# Meeting a Flat Ig Surface: A Helical Minibinder on Robo2

The target is roundabout guidance receptor 2 (Robo2), a cell-surface receptor best known for guiding growing axons; the stretch used here may be a single domain of it. The binder is a minibinder of 84 residues built from three helices. All structures and all changes in binding described here are computed predictions, not measurements.

Target sequence: MTPLMFTLLLLFGFLCIRTDGSRLRQEDFPPRIVEHPSDVIVSKGEPTTLNCKAEGRPTPTIEWYKDGERVETDKDDPRSHRMLLPSGSLFFLRIVHGRRSKPDEGTYVCVARNYLGEAVSRNASLEVACKCL

Starting binder sequence: DDEEEEREEQEYYAREFESLVRRMRRLFREARGADDEEVDIIRRQLESLRRMYRRYRAGGDIEEIQDIMFVLRSLIARLIAIAS

Predicted structure:
């Protein structure tokens, strides 16, 4: 009984390993941006989102750049006020804007990468609203 | 079928969202007296997430609610760290 059960398990394991998966898998393709970020005007201290969605196989990784520099997010520091969302969008928990430091205001692009290439979004400006009056 | 699946999905996310918000309310009580400034920031962020959730219910897509839930779970993790 035990030897037969062991033999049957090995046969099933062998059959599972021998798959047509490579034939059933769709071809890999380079990233493309399917939703670009839009310009946004936001008040200091408020949350906001810059959208970016990309397609690709393998699923691309998303990075954000502000004024040519890579944006640090929760992927770099869990305490960051910026979160890289599952969709690829950049979420600001609260906009930081002061007289001497304006770390969130600027021009953003998202970049999607996989081993086949990269895609760059349109520019999107983030401006902090002036509460005049 | 598609309409029924959409209804079931919205009911699922409604239950999950409200459950996590109830958990956050308990965590705010547990975090009292610890890093009050950061806790107040998280409280305001939760209010923003509740507004975003209402907009989702009015006609948002699945990716929108998935993003909202991701942020909400991240805020919970921050509160747990404060309360520990």
């Amino acid at each position: 009984m035990t030897p037969l059960m062991f033999t049957l398990l090995l046969l099933f394991g062998f059959l599972c390993i021998r798959t047509d998966g490579s034939r059933l898998r769709q071809e890999d393709f380079p990233p493309r941006i399917v939703e670009h970020p839009s310009d946004v005007i936001v008040s200091k201290g408020e949350p906001t989102t810059l959208n970016c969605k990309a397609e690709g196989r393998p699923t691309p990784t998303i990075e954000w750049y502000k004024d040519g520099e890579r944006v640090e997010t929760d992927k770099d520091d869990p305490r960051s006020h910026r979160m890289l969302l599952p969709s690829g969008s950049l979420f600001f928990l609260r906009i930081v804007h002061g007289r001497r430091s304006k770390p969130d205001e600027g021009t953003y692009v998202c970049v999607a990468r996989n081993y086949l290439g990269e895609a760059v979004s349109r520019n999107a400006s983030l401006e902090v609203a002036c509460k005049c009056l | 079928d598609d309409e029924e699946e959409e209804r079931e999905e919205q009911e699922y996310y409604a239950r999950e969202f409200e459950s996590l918000v109830r958990r956050m309310r308990r965590l705010f009580r547990e975090a009292r007296g610890a890093d009050d400034e950061e806790v107040d920031i998280i409280r305001r962020q939760l209010e923003s997430l509740r507004r975003m959730y209402r907009r989702y219910r009015a006609g948002g897509d699945i990716e929108e609610i998935q993003d909202i839930m991701f942020v909400l779970r991240s805020l919970i993790a921050r509160l747990i760290a404060i309360a520990s």

The starting design sits on the target with helices 2 and 3. From helix 3, F70, V71 and S74 lie against a greasy strand surface formed by the target's M83, L85 and F91, with P86 at its edge. Polar residues frame this patch: E63 forms a salt bridge with the target's K53, D67 hydrogen-bonds to S87 through both its backbone and its side chain, and R78 hydrogen-bonds to the backbone of P78 and S80. Helix 2 runs alongside, with I41 against R94, Q45 against L93 and S48 against P47. Helix 1 makes no steady contact with the target.

## The helix 3 face and its surroundings

The first variant carries Q10I/E38F/E47G/V71A, and the summary is short: it is predicted to bind the target worse, so the parent sequence stays as it is. Q10 on helix 1, and E38 and E47 on helix 2, have no steady target contact beforehand. V71 does, sitting in the middle of helix 3 against M83 and F91. Alanine keeps the nonpolar character there but offers less surface, which may contribute to the loss. The variant has no reliable modelled placement, however, and the four mutations come together, so none can be singled out.

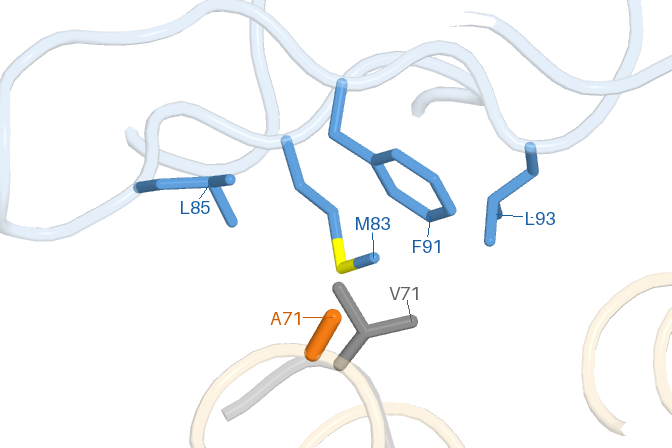
Close-up of V71A near the target's M83, L85, F91 and L93, with the old side chain in gray, the new one in orange and the target's residues in blue. Dashes in these pictures mark polar contacts in a single prediction; the description keeps to bonds found in a majority of the models.

The sequence containing D67L is predicted to bind the target more loosely, and the parent sequence is kept. D67 lies on helix 3, where it touches the target's L85 and hydrogen-bonds to S87. Leucine could suit L85, but its side chain cannot form hydrogen bonds, so the likely cost is the lost polar link to S87. The variant's own contacts cannot be read with confidence.

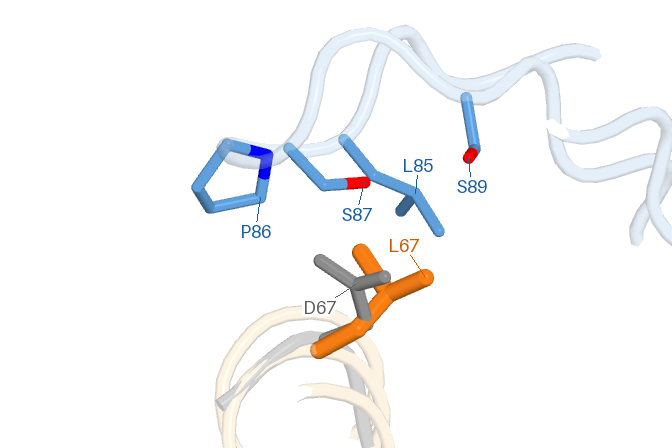
Close-up of D67L, the variant laid onto the earlier design's pose, with the target's L85, P86, S87 and S89.

## The chain start, the helix 2 flank and the first loop

D1P likely leaves complex formation unaffected, by the model's estimate, and the parent sequence does not change. Residue 1 is in the loose start of the chain and has no steady target contact as either aspartate or proline. A change so far from the interface would be expected to matter little.

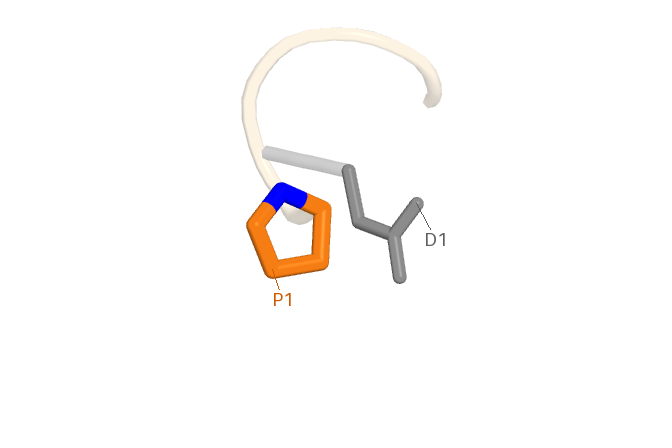
Close-up of D1P, the old binder laid onto the new pose, with no target residue close enough to be drawn.

The E38R variant probably binds as strongly as the parent sequence, which remains in place; this too is a prediction. E38 is near the start of helix 2, and neither the glutamate nor the arginine makes a steady contact with the target. Elsewhere, L49 now touches F91 and M52 touches P47, while I41 loses R94 and D67 loses its hydrogen bond to the backbone of S87. These gains and losses may roughly offset one another.

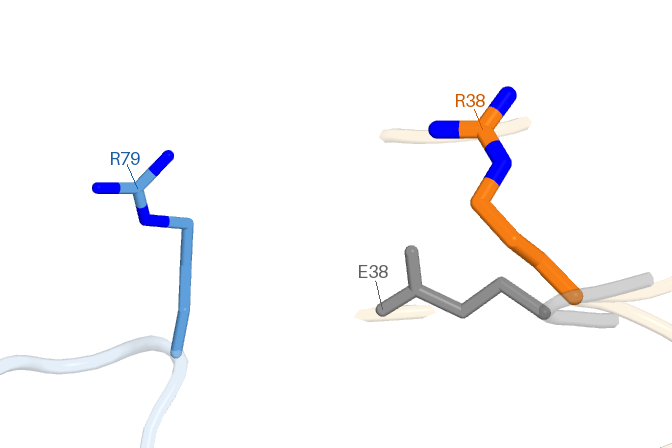
Close-up of E38R, with the target's R79.

Predicted binding of this binder to the target, given R44Q, stays level, and the parent sequence is retained. R44 lies on helix 2 without a steady target contact, and the glutamine that replaces it has none either. The contact between I41 and R94 disappears, as does D67's hydrogen bond to the backbone of S87, yet the ranking hardly moves. The contacts do not explain why those losses cost so little.

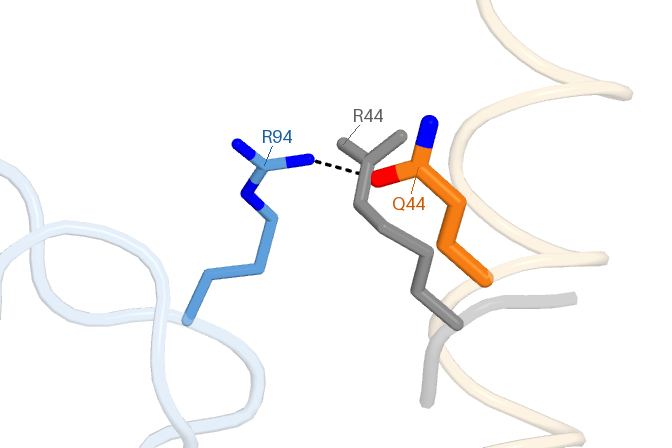
Close-up of R44Q, with the target's R94.

A34M against the parent sequence is a predicted tie, and the parent sequence carries on. Residue 34 is in the loop between helices 1 and 2, and methionine, though larger and greasier than alanine, finds no steady target contact there. Away from the mutation, the binder's D61 gains a salt bridge with K53 while F70 no longer touches L85. An added charge pair and a lost nonpolar contact may balance out.

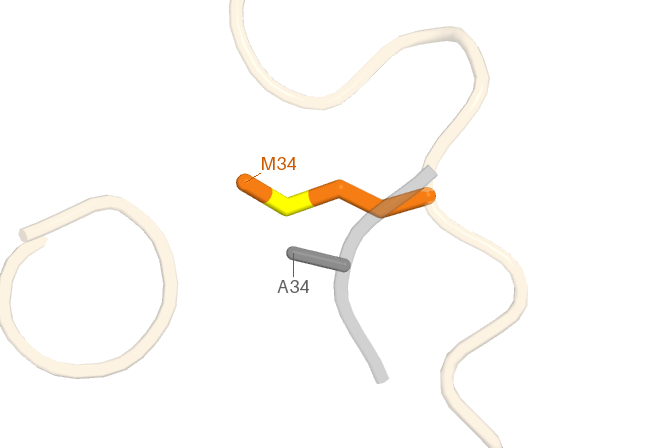
Close-up of A34M, the old binder laid onto the new pose, with no target residue close enough to be drawn.

Position 44 comes up again with R44D, and the verdict is plain: the variant is predicted to bind the target about the same. The parent sequence keeps its arginine. Aspartate reverses the charge at this point on helix 2, but like arginine it has no steady contact with the target. With no partner on either side of the exchange, little change is to be expected.

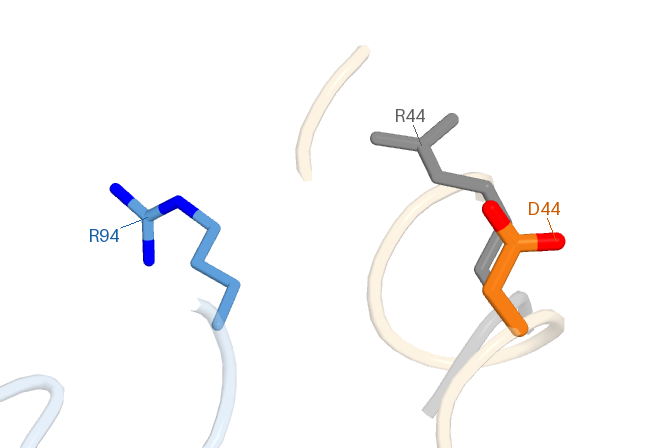
Close-up of R44D, with the target's R94.

The sequence containing R44V is predicted to bind the target with unchanged tightness, so the parent sequence stands. Valine removes the charge altogether and puts a small nonpolar side chain on helix 2, again without a steady target contact. In this parent, the position seems tolerant of positive, neutral polar, negative and nonpolar side chains alike.

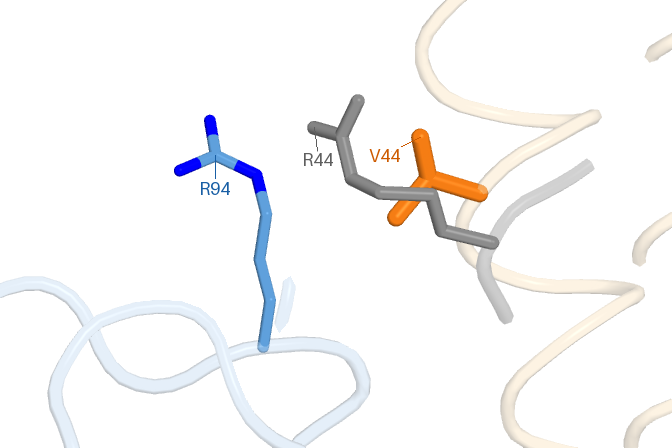
Close-up of R44V, with the target's R94.

## The core and edges of helix 3

S74V likely disfavors complex formation, according to the prediction, and the parent sequence keeps its serine. S74 is on helix 3, where its small side chain rests against the target's M83. Valine is more nonpolar, which might seem to suit methionine, but it is also bulkier, and a tight fit may not allow the extra size. That remains a guess, since the variant's pose is too uncertain to show its contacts.

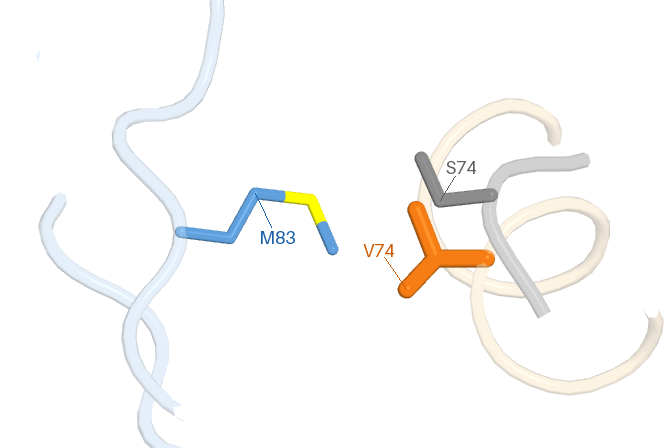
Close-up of S74V, with the target's M83.

The E64R variant probably binds more strongly, in the model's estimate, and the arginine is carried forward into the parent sequence. E64 is on helix 3 beside E63 and has no steady target contact. R64 forms a salt bridge with the target's E35 and also touches N51. The likely reason is charge: arginine is attracted to the acidic E35, whereas glutamate would be repelled by it. Nearby, E63 also comes to touch S87, and L49 on helix 2 reaches F91.

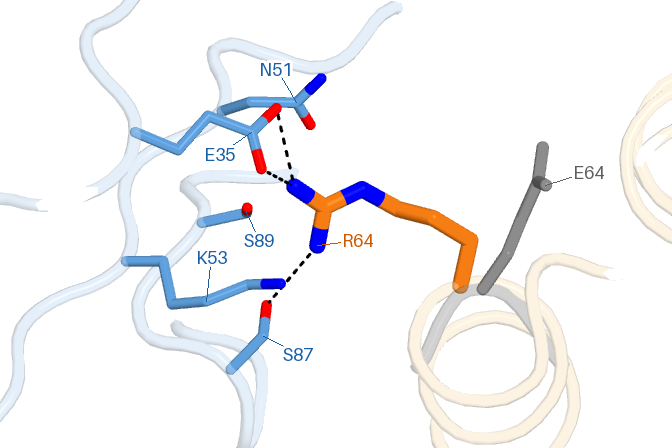
Close-up of E64R, with the target's E35, N51, K53, S87 and S89.

Predicted binding of this binder to the target, given V71I, stays level, and the parent sequence retains valine. The larger isoleucine keeps the contacts with M83 and F91 and adds one with L85. On helix 2, though, S48 loses P47, and both L49 and M52 lose F91. The extra nonpolar contact on helix 3 may be paid for by those losses.

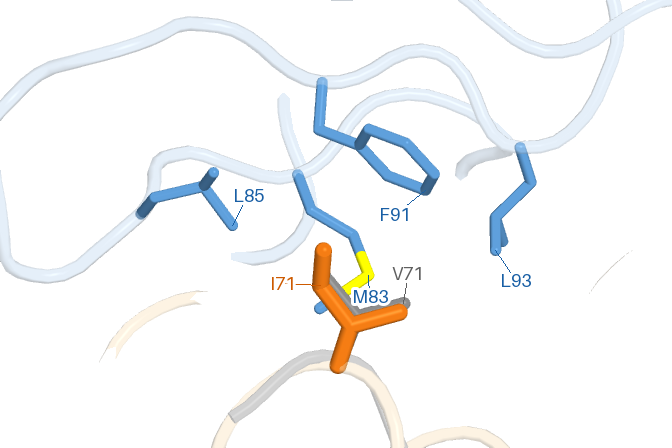
Close-up of V71I, with the target's M83, L85, F91 and L93.

R51L/M52V/E63S/R78K against the parent sequence gives a large predicted advantage to the parent, which is left untouched. Beforehand, R51 on helix 2 makes only marginal contact with the target's E46, and M52 lies against F91. On helix 3, E63 pairs with K53 and touches S87, while R78 hydrogen-bonds to the backbone of P78 and S80. Serine carries no charge to pair with K53, which may account for part of the drop. With no trustworthy pose and four mutations at once, the blame cannot be divided.

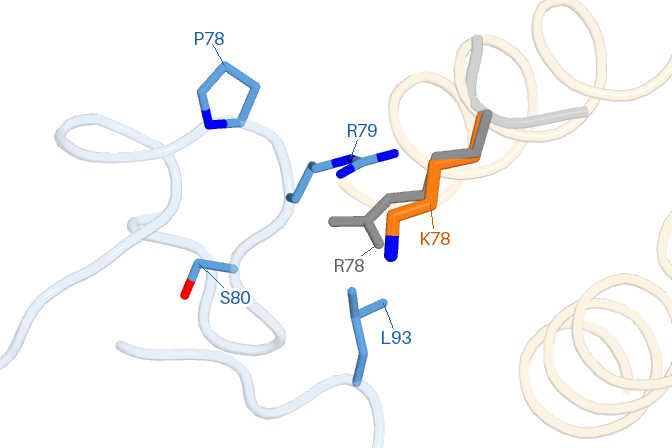
Close-up of R78K, the variant laid onto the earlier design's pose, with the target's P78, R79, S80 and L93.

## Helix 2 along the P47 loop and the arginine edge

For the S48H variant the reading is direct: it is predicted to bind the target better, and histidine enters the parent sequence. S48, midway along helix 2, touches P47 in a target loop. H48 keeps P47 and reaches F91 as well, probably because its larger aromatic ring offers more surface to both. Elsewhere, E38 gains a salt bridge with R94 and R64 a hydrogen bond to S89. In exchange, M52 loses F91 and R78 loses its hydrogen bonds to the backbone of P78 and S80.

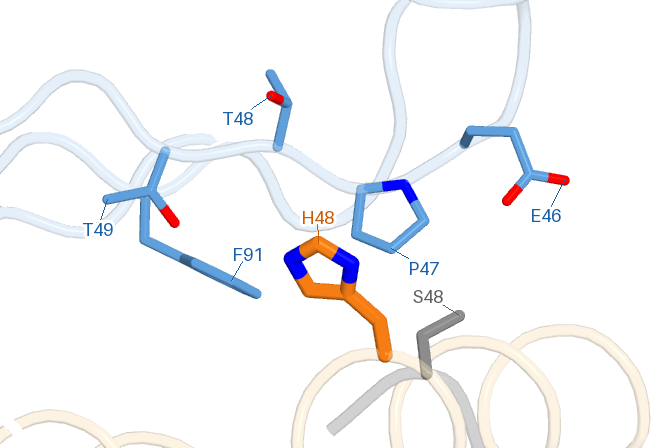
Close-up of S48H, with the target's E46, P47, T48, T49 and F91.

The sequence containing H48V is predicted to bind the target more loosely, and the parent sequence keeps its histidine. Valine still touches P47 but no longer reaches F91, and R64 loses its hydrogen bond to S89. Valine is nonpolar, so greasiness alone does not seem to be enough here; its smaller size may explain the missing contact with F91.

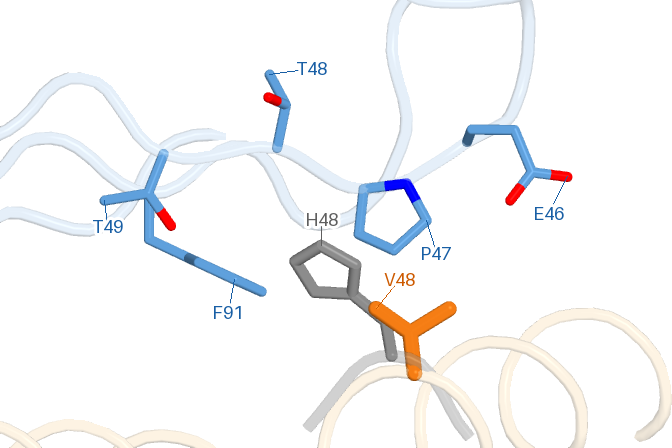
Close-up of H48V, with the target's E46, P47, T48, T49 and F91.

R44E likely favors complex formation, again as a prediction, and glutamate joins the parent sequence. R44 has only a marginal contact with the target's E46, and E44 has no steady contact at all. The binder's pose shifts, however. D36 forms a salt bridge with the target's R79, E38 exchanges its salt bridge with R94 for contact with R79, and Q45 hydrogen-bonds to the backbone of G45. H48 loses F91, and E63 loses S87. Contacts at residue 44 do not explain the gain, and negative charge alone is a doubtful reason, since R44D made no difference in an earlier parent.

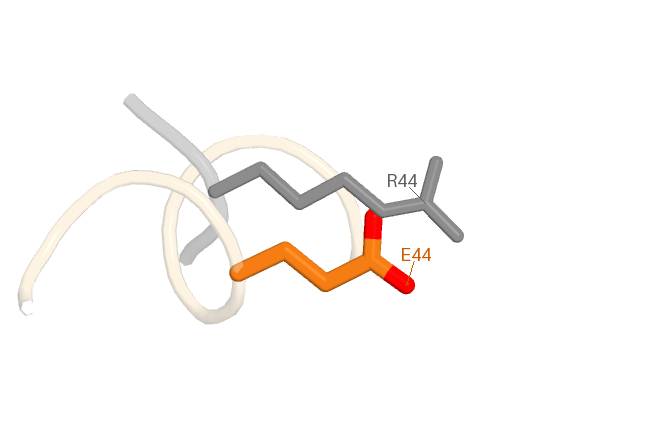
Close-up of R44E, the old binder laid onto the new pose, with no target residue close enough to be drawn.

The Q45Y variant probably binds less strongly, by prediction, so the parent sequence keeps glutamine. On helix 2, Q45 touches L93 and R94 and hydrogen-bonds to the backbone of G45. Tyrosine retains the first two contacts but loses the hydrogen bond. H48 now hydrogen-bonds to the backbone of L93, R51 pairs with E46, and F70 touches M83. Against that, D36 loses its salt bridge with R79, I41 loses R94 and H48 loses E46. The loss of polar contacts on this side may outweigh the gains.

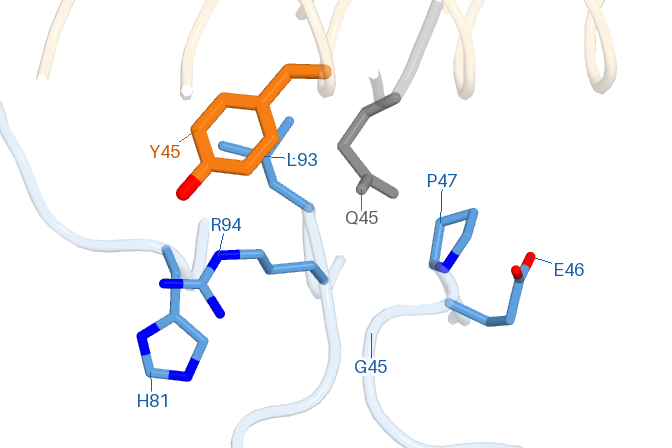
Close-up of Q45Y, with the target's G45, E46, P47, H81, L93 and R94.

Predicted binding of this binder to the target, given I41T/E63S/V71A/I82V, drops, and none of the four is kept. T41 holds on to R94 but loses H81. S63 replaces the salt bridge with K53 by a hydrogen bond, though it also removes a negative charge lying near the target's E35. A71 keeps F91 and loses M83, and V82 loses the contact that I82 makes with R79. The pose shifts too: H48 gains T48, T49 and F91, while D36 and E38 lose R79 and Q45 loses its hydrogen bond to G45. Smaller nonpolar side chains and a missing charge pair may together weaken the fit, but the mutations cannot be separated.

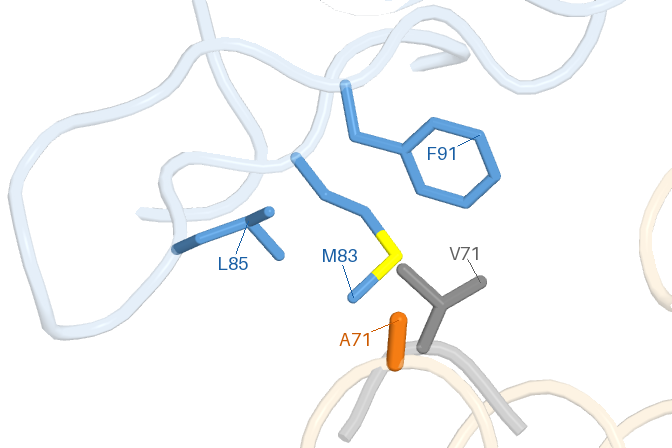
Close-up of V71A, with the target's M83, L85 and F91.

Q45Y/E47G/H48N/M52L against the parent sequence gives a predicted advantage to the variant, and all four mutations are carried forward. Y45 touches H81, L93 and R94, without the hydrogen bond that Q45 made. N48 gives up contact with E46, keeps P47, and hydrogen-bonds to the backbone of G45 and L93. L52 holds the same P47 and F91 contacts as M52, and G47, like E47, has no steady target contact. After a shift in pose, R51 pairs with E46 and R64 hydrogen-bonds to N51, while D36 loses R79 and I41 loses R94. The polar side chain of N48 may help by replacing the lost link to G45. Since Q45Y alone is predicted to weaken this same parent, the tyrosine does not account for the gain by itself.

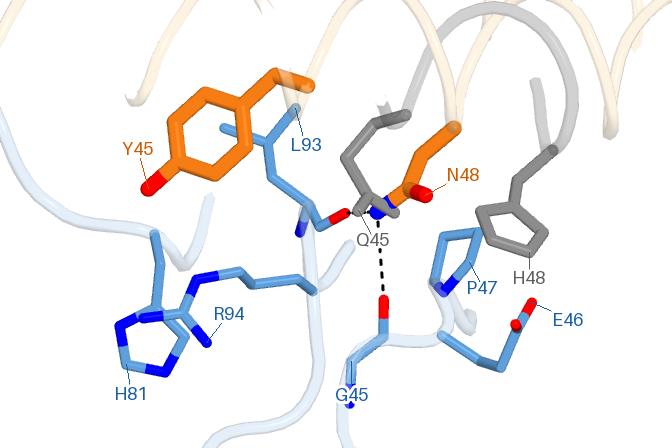
Close-up of Q45Y and H48N, with the target's G45, E46, P47, H81, L93 and R94.

## The finished interface

The last variant is the best design overall. It differs from the start by R44E/Q45Y/E47G/S48N/M52L/E64R, and its predicted advantage over the starting design is large.

Final binder sequence: DDEEEEREEQEYYAREFESLVRRMRRLFREARGADDEEVDIIREYLGNLRRLYRRYRAGGDIERIQDIMFVLRSLIARLIAIAS

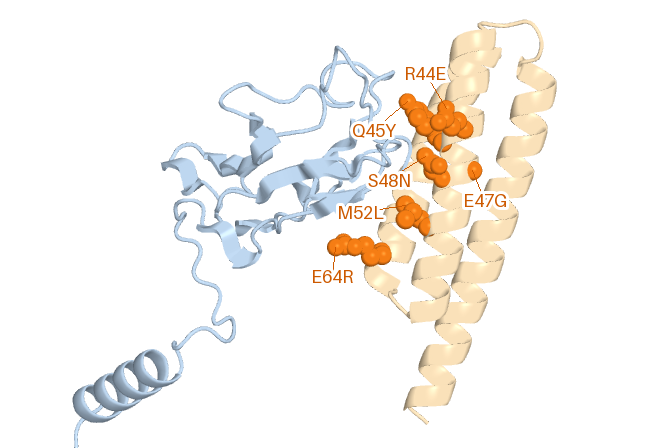
The whole final complex, with the target in pale blue, the binder in pale orange, and the side chains that differ from the start as orange spheres.

## What this target wants from a binder

The predictions favor a nonpolar centre on helix 3 surrounded by well-matched polar contacts. F70 and V71 cover M83, L85 and F91, and L49 and L52 on helix 2 add to the cover over F91. Position 71 accepts valine or isoleucine about equally; alanine appears only in weaker combinations, so its own cost is likely but unproven. Position 74 favors a small side chain such as serine beside M83, and valine is best avoided there.

Charge should answer charge. Arginine at 64 suits the acidic side of the target around E35, and it is the clearest single gain on helix 3. Glutamate at 63 pairs with K53, and serine in its place appears only in weaker combinations. Near the target's R79, the final design places acids at D35 and E38. Arginine at 38 did no predicted harm, but it was tried when that position was still idle. D67 is better left polar than changed to leucine, even though its hydrogen bonds to S87 are not part of the final predicted interface.

Along the P47 loop, position 48 favors a side chain that can do more than touch proline. Histidine improves on serine and valine falls short of histidine, while asparagine, which reaches the backbone of G45 and L93, succeeds in company with other mutations. Tyrosine at 45 also depends on its company and should not be added alone. Position 44 tolerates much, and the benefit of glutamate there may belong to its particular parent. What the predictions advise against most strongly is changing several contact residues at once, as in the group that altered R51, M52, E63 and R78.